Researcher: An arginine juts from a helix at this site, with acidic residues on either side. The target is a Pseudomonas two-component response regulator, possibly just one domain of it, and the binder is a nanobody, numbered sequentially along its chain.

Target: MIASWESVGRIDGNVVIVEDDPTLLRITQYIVEELGAKTVTFETADQALEYLVQSSLHCCIVIADYGVPGQINGMDLVRIVREKWPSVKTLLMSGYPLLPETVPYPTVYLPKPWTVDQLLFSISRLLRPGTPDQKL

Starting nanobody: QVQLVESGGGLVRPGGSLRLSCAASGSGFDILLFGWYRQAPGKQRELVARILQDGSIDYADSVKGRFTISRDNAKNAVYLQMNSLKPEDTAVYYCNALALAGGLYSYWGQGTQVTVSS

The predicted pose of the binder on its target:
């Protein structure tokens, strides 16, 4: 169990959040902003991709829900980001159980439902580059 | 600008096979995603298969094990091998591409008819 916000560290830069549930979007946004980030939020992965094409240099993290409407879903978005902007860190959330091998390395996977502690732990894994928890 | 041209459609008996091809022509673009969609009379267009630039693939449940999507990044082409065809596969098949070309654009081909009939 993560004990405090201080153990996670600060987020320095813009965080893109893709979530079509307005309650989860607001909660996620508040947690991320408490860690020092500015957030840019979208209800679809299509819109988030449009933003990244124009502004990826300012983005440090993409947090995407798998099940969002549009031509691409959150998994598609994460795969594209990993390919085109590999310095951008990725967190994929899903209420649908995913096989670990389907999540593109080194994306952090966070199943729904999650607690605040679980989200903070997932973010701490993003912020600690080269952690031994990474797969080959 | 990007132009998508489909080919390979036709009339085939149940259990038969067809191979669809789609090539993207033009310059100054990068294809992130190719998709094959189909539309039967009176139905909405539905996804059949898609393939990302990194080789990741998704299939509709109705075609898994029977259809195989592939892409040739050097030729900007996508293919759909359709085996064990059934009458319910009858539709117009459309190629779709999501491309970077100074911005993000979605392109559609004009479609190719696939008819599965005894």
């Amino acid at each position: 169990m993560i004990a405090s916000w201080e153990s996670v560290g600060r987020i320095d830069g813009n965080v893109v959040i893709v979530e079509d549930d307005p309650t989860l979007l607001r909660i996620t946004q508040y947690i991320v902003e408490e860690l020092g980030a500015k957030t840019v939020t979208f209800e679809t992965a299509d819109q988030a991709l449009e933003y990244l094409v124009q502004s990826s240099l300012h983005c440090c993290i993409v947090i995407a829900d798998y099940g969002v409407p549009g031509q691409i879903n959150g998994m598609d978005l994460v795969r594209i980001v990993r390919e085109k902007w590999p310095s951008v860190k990725t967190l994929l959330m899903s209420g649908y159980p995913l096989l670990p091998e389907t999540v593109p390395y080194p994306t952090v996977y966070l199943p729904k439902p999650w607690t605040v502690d679980q989200l903070l732990f997932s973010i701490s894994r993003l912020l600690r580059p080269g952690t031994p928890d990474q797969k080959l | 600008q990007v132009q998508l041209v489909e080919s390979g459609g036709g009339l085939v008996r149940p259990g038969g096979s067809l191979r669809l091809s789609c090539a993207a022509s033009g310059s100054g673009f990068d294809i992130l995603l190719f998709g094959w969609y189909r539309q039967a009379p009176g139905k909405q267009r539905e996804l059949v298969a898609r393939i990302l630039q990194d080789g990741s693939i998704d299939y509709a449940d109705s075609v898994k094990g029977r259809f195989t999507i592939s892409r040739d990044n050097a030729k900007n082409a996508v293919y759909l091998q359709m085996n064990s065809l059934k009458p319910e596969d009858t539709a117009v098949y459309y190629c779709n591409a999501l491309a970077l070309a100074g911005g993000l654009y979605s392109y559609w081909g004009q479609g190719t008819q696939v008819t599965v009939s005894s």

Modeller: That is target Arg79, between Asp76 and Glu83. The nanobody's CDR2 covers it, CDR1 meets Lys84, and CDR3 reaches Val53 and the Gln71 loop. Every structure and binding change here is computed, and none is confirmed by measurement.

Researcher: What does Gln53Asp do in the nanobody's CDR2?

Modeller: Predicted binding is far weaker. Gln53 only grazes target Glu83 and Lys84, yet the aspartate candidate has no reliable pose. Repulsion from Glu83 is one possible cause.

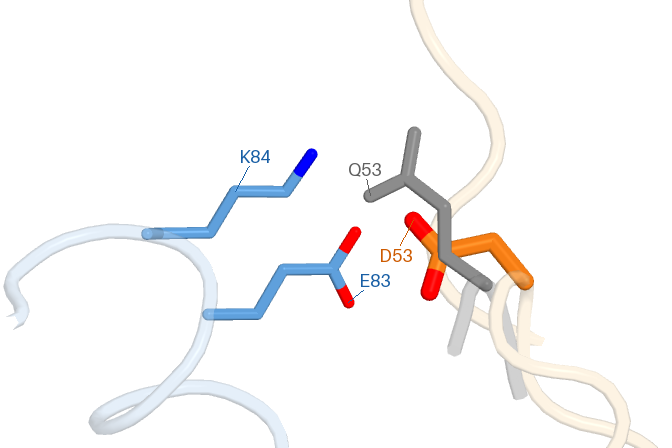
Gln53Asp near target Glu83 and Lys84, with the old side chain gray, the new one orange and target residues blue, as in all close-ups. Throughout, dashed lines are the polar contacts of just the one model drawn; a bond that most other predictions lack is treated as absent in the text.

Researcher: And Ser56Gln, in the same loop?

Modeller: It is expected to help, and becomes the parent sequence. Both side chains rest against target Arg79, but binder Asp54 now forms a salt bridge with that arginine and Leu52 meets target Asp76. This closer fit may outweigh a lost hydrogen bond between binder Ser106 and target Gln71.

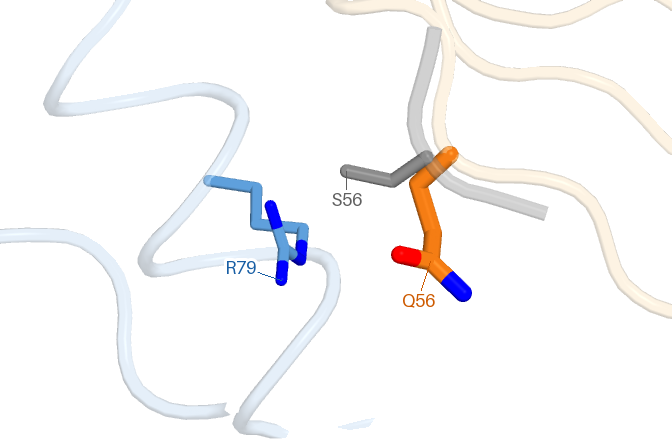
Ser56Gln beside target Arg79.

Researcher: How about Arg50Lys, also in CDR2?

Modeller: Predicted affinity increases, so the lysine stays. Either residue pairs with target Asp76 and hydrogen-bonds to the Gln71 backbone, so the contacts leave the gain unexplained.

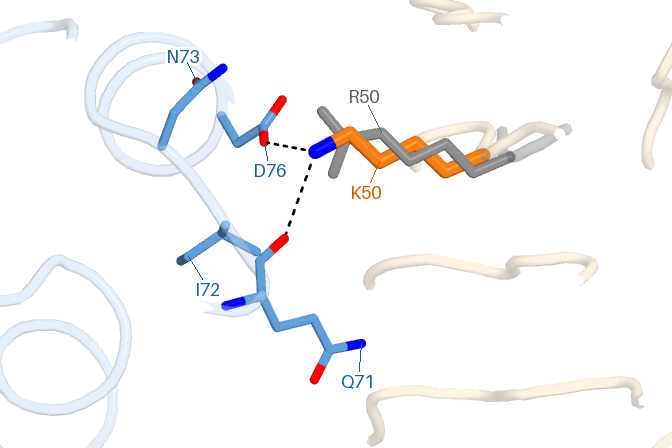
Arg50Lys with target Gln71, Ile72, Asn73 and Asp76.

Researcher: What about Gln56Trp/Leu104Ile, spanning CDR2 and CDR3?

Modeller: This is a better predicted binder and the new parent sequence. Tryptophan gives up a hydrogen bond that glutamine makes to target Arg79, but spreads across Met75, Arg79 and Thr102. Isoleucine keeps leucine's contacts with target Leu49, Glu50 and Val53. Binder Gln53 and the Gly102 backbone gain hydrogen bonds to target Lys84 and Gln54 respectively, and binder Asp58 no longer crowds the like-charged Asp76. Neither substitution can be credited alone.

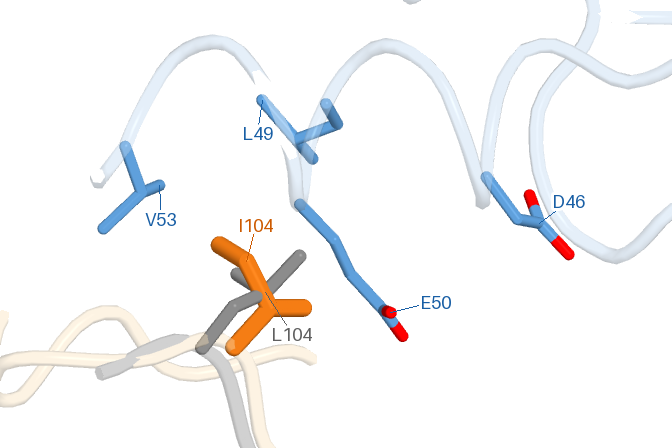
Leu104Ile with target Asp46, Leu49, Glu50 and Val53.

Researcher: How does Ser106Asp fare in CDR3?

Modeller: It is expected to hurt. Serine hydrogen-bonds to target Gln71 in the parent sequence, and so does aspartate. Perhaps the new charge is costly to shield from water without a positive partner.

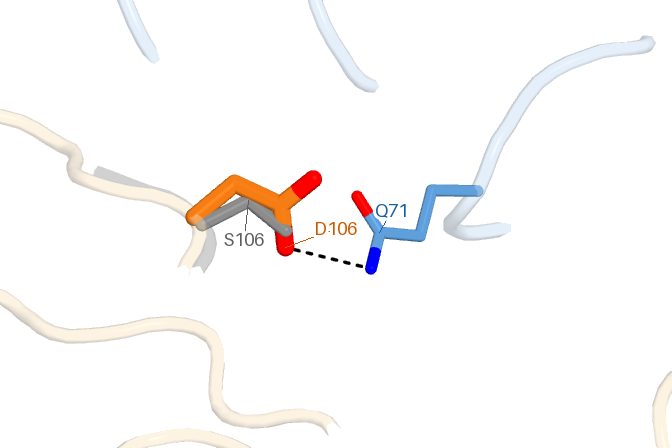
Ser106Asp beside target Gln71.

Researcher: And Gly102Trp in that loop?

Modeller: Predicted binding is about the same, so glycine stays. Its backbone hydrogen bond to target Gln54 disappears, as does binder Ser106's bond to Gln71, while the large ring merely brushes target Val53 and Gln54.

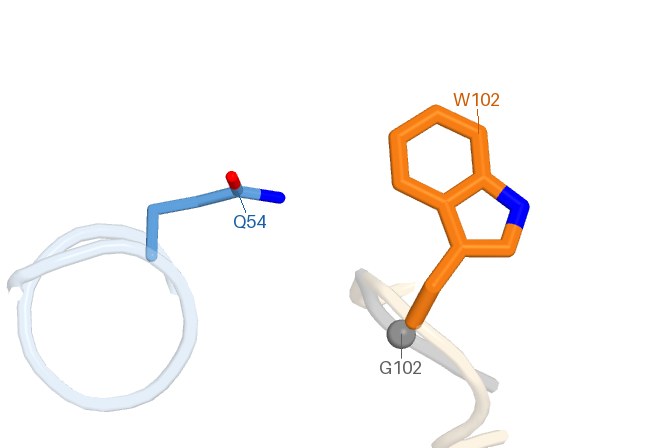
Gly102Trp beside target Gln54.

Researcher: What happens with Ile104Val?

Modeller: Predicted affinity hardly moves, and the parent sequence stands. Valine still reaches target Leu49, Glu50 and Val53, so this largely nonpolar patch seems to tolerate one carbon fewer.

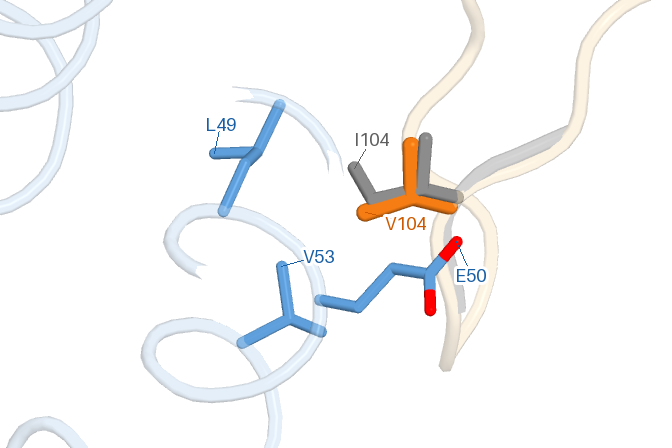
Ile104Val with target Leu49, Glu50 and Val53.

Researcher: Back in CDR2, what about Trp56Phe?

Modeller: It is a comparable predicted binder and is not adopted. Phenylalanine loses target Thr102 but keeps Met75 and Arg79. Aromatic rings suit methionine and arginine neighbours, and those two contacts may be the ones that count.

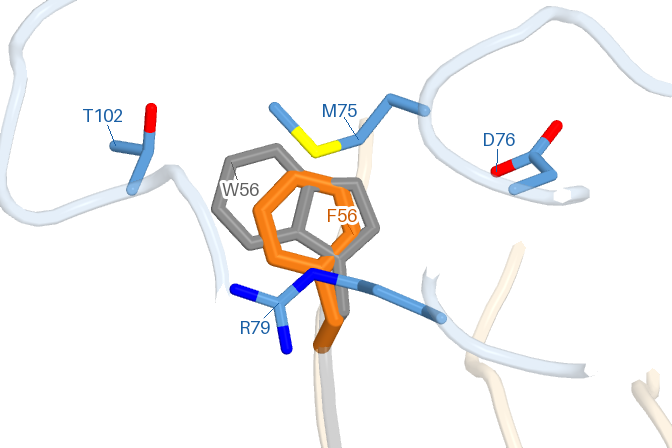
Trp56Phe with target Met75, Asp76, Arg79 and Thr102.

Researcher: What does Gly103Tyr do in CDR3?

Modeller: It is expected to make little difference, and is left out. Glycine skims target Val53 and Gln54. Tyrosine lies against Gln54, but binder Ser106 loses its bond to Gln71, possibly cancelling any gain.

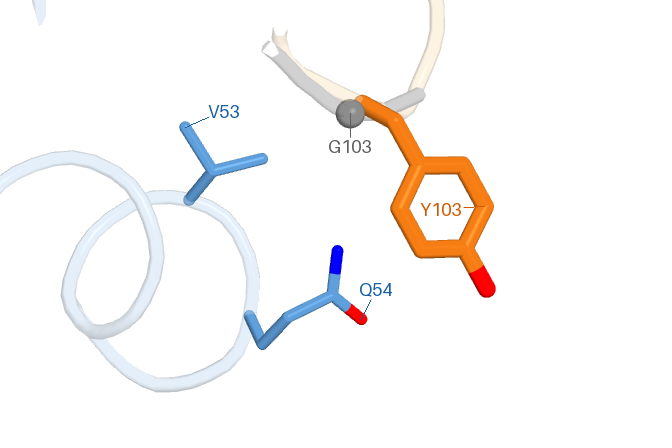
Gly103Tyr near target Val53 and Gln54.

Researcher: And Leu32Tyr in CDR1?

Modeller: Predicted binding is weaker. Leucine nestles against target Ile80 and Lys84. Tyrosine keeps both and adds Leu49, but binder Gly102 loses its backbone bond to Gln54. The bulkier ring may nudge CDR3 out of place.

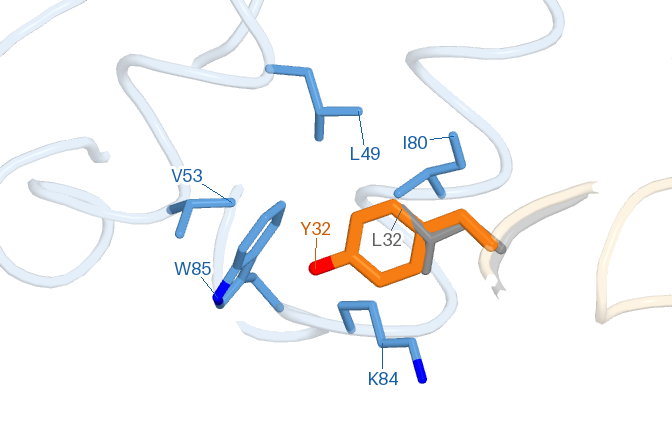
Leu32Tyr with target Leu49, Val53, Ile80, Lys84 and Trp85.

Researcher: How does Lys50Tyr/Asp54Glu fare in CDR2?

Modeller: It is a far poorer predicted binder, with no trustworthy pose. In the parent sequence, Lys50 pairs with target Asp76 and Asp54 with target Arg79. Tyrosine removes one charge and glutamate extends the other's reach, so either or both could be responsible.

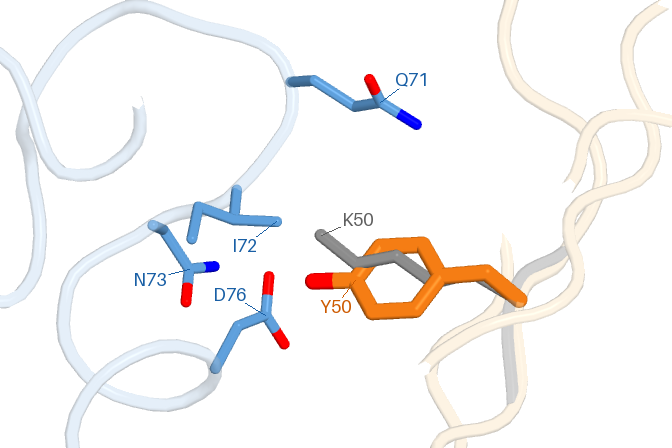
Lys50Tyr, with the candidate laid onto the parent sequence's pose, near target Gln71, Ile72, Asn73 and Asp76.

Researcher: What about Gly103Asn?

Modeller: Predicted affinity is essentially unchanged, so glycine remains. Asparagine, like glycine, only skims target Val53 and Gln54, and binder Ser106 again loses its bond to Gln71. This position appears to lie at the rim of the interface.

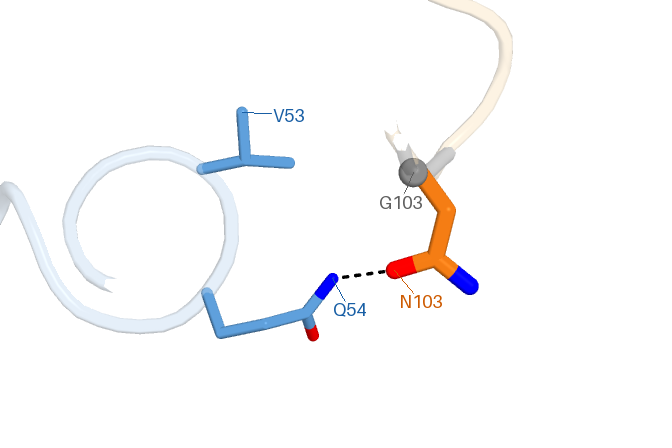
Gly103Asn near target Val53 and Gln54.

Researcher: And Asp54Asn?

Modeller: Predicted affinity decreases sharply. Asparagine has nearly aspartate's shape but no charge, and it leaves target Arg79 for Glu83. Binder Leu32, Leu52 and Trp56 lose target Ile80, Asp76 and Met75 respectively, and binder Asp58 crowds Asp76 again. Despite new packing by Lys50 and Trp56, this suggests the lost salt bridge holds CDR2 in register.

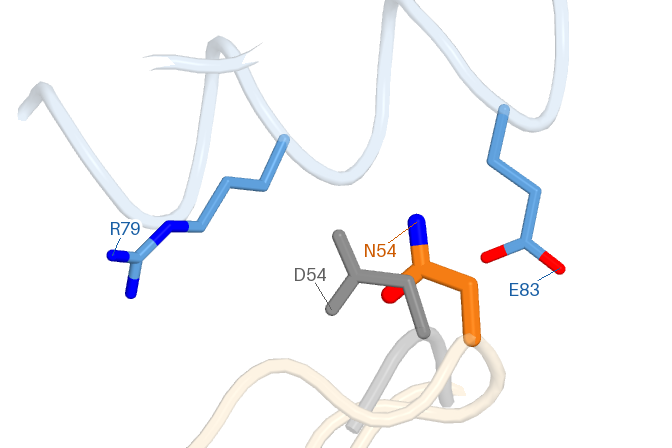
Asp54Asn with target Arg79 and Glu83.

Researcher: What does Leu98Val/Gly103Leu do in CDR3?

Modeller: The pair is expected to hurt. Leu98 lightly touches target Leu49, Gln71 and Ile72, whereas valine settles against Gln71 alone. The new Leu103 goes beyond glycine's glancing contact to rest on target Gln54. Both put nonpolar groups against polar ones, a possible cost, though their effects cannot be separated.

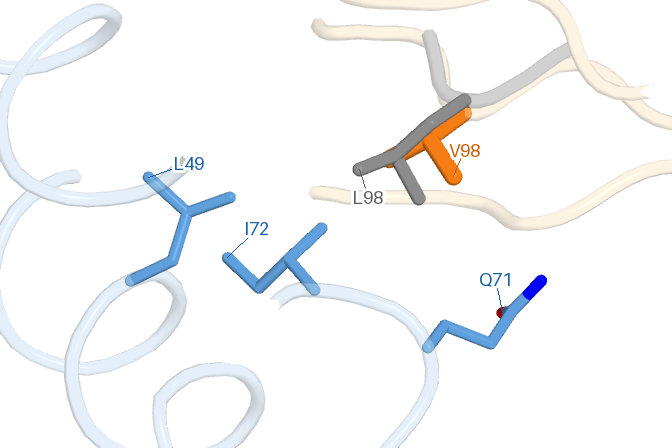
Leu98Val with target Leu49, Gln71 and Ile72.

Researcher: How about Leu33Asn/Leu98Ile, in CDR1 and CDR3?

Modeller: Predicted binding is much weaker. Position 33 trades faint contact with target Gln71 and Ile72 for faint contact with Ile72, Asp76 and Ile80. Position 98 slips away from target Leu49, and binder Asn96 loses its hydrogen bond to Gln71. The leucines may support the loops' shape, but neither is isolated here.

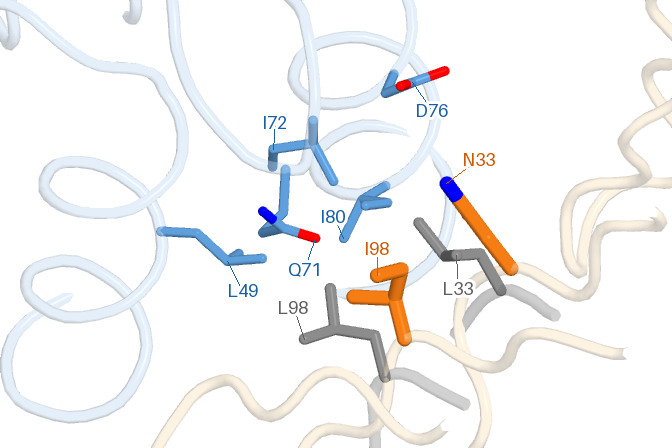
Leu33Asn/Leu98Ile with target Leu49, Gln71, Ile72, Asp76 and Ile80.

Researcher: And Asn96His/Ser106Asn in CDR3?

Modeller: Predicted affinity holds about level, and the parent sequence stays. Both hydrogen bonds to target Gln71 go, with histidine leaning on it and asparagine just grazing it. Binder Tyr37 forms a new bond to Gln71, which may compensate.

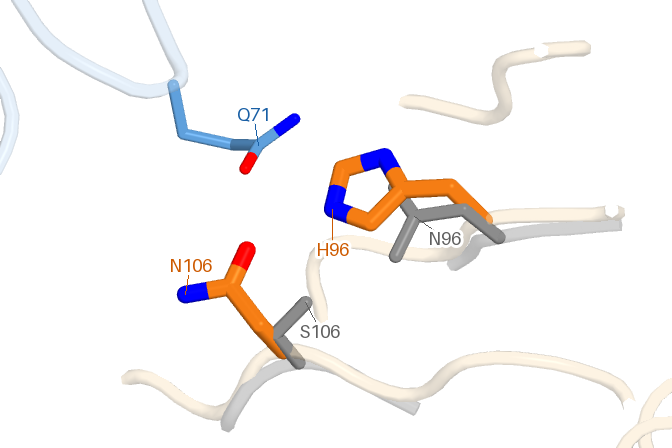
Asn96His/Ser106Asn beside target Gln71.

Researcher: Which sequence comes out best overall?

Modeller: The one carrying Arg50Lys/Ser56Trp/Leu104Ile. It is a far better predicted binder than the start, with a confidently modelled interface.

Final nanobody: QVQLVESGGGLVRPGGSLRLSCAASGSGFDILLFGWYRQAPGKQRELVAKILQDGWIDYADSVKGRFTISRDNAKNAVYLQMNSLKPEDTAVYYCNALALAGGIYSYWGQGTQVTVSS

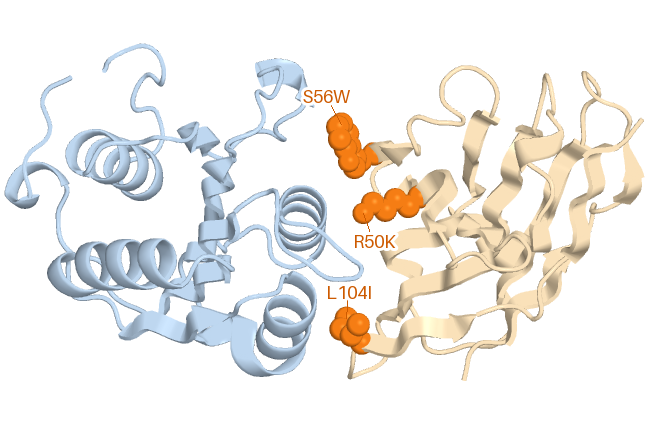
The whole final complex, with the target pale blue, the binder pale orange and side chains that differ from the start as orange spheres.

Researcher: What does this target want from a binder?

Modeller: The predictions favor complementary charges along the target's Arg79 helix: binder Asp54 against Arg79, and Lys50, in preference to arginine, against Asp76. Binder Asp30 and neutral Gln53 meet target Lys84, although Asp30 is never varied. Position 56 suits tryptophan or phenylalanine over target Met75 and Arg79, and position 32 suits leucine against Ile80. Isoleucine or valine at 104 covers the target's Leu49 and Val53 patch. Target Gln71 accepts more than one arrangement of neutral hydrogen-bond partners, while extra bulk at binder 102 or 103 brings no predicted gain.

The predictions argue against neutralizing binder Asp54, placing aspartate at 53 or 106, and putting tyrosine at 32. They also suggest caution with Lys50, Leu33 and Leu98, whose unfavorable replacements appear only in paired substitutions.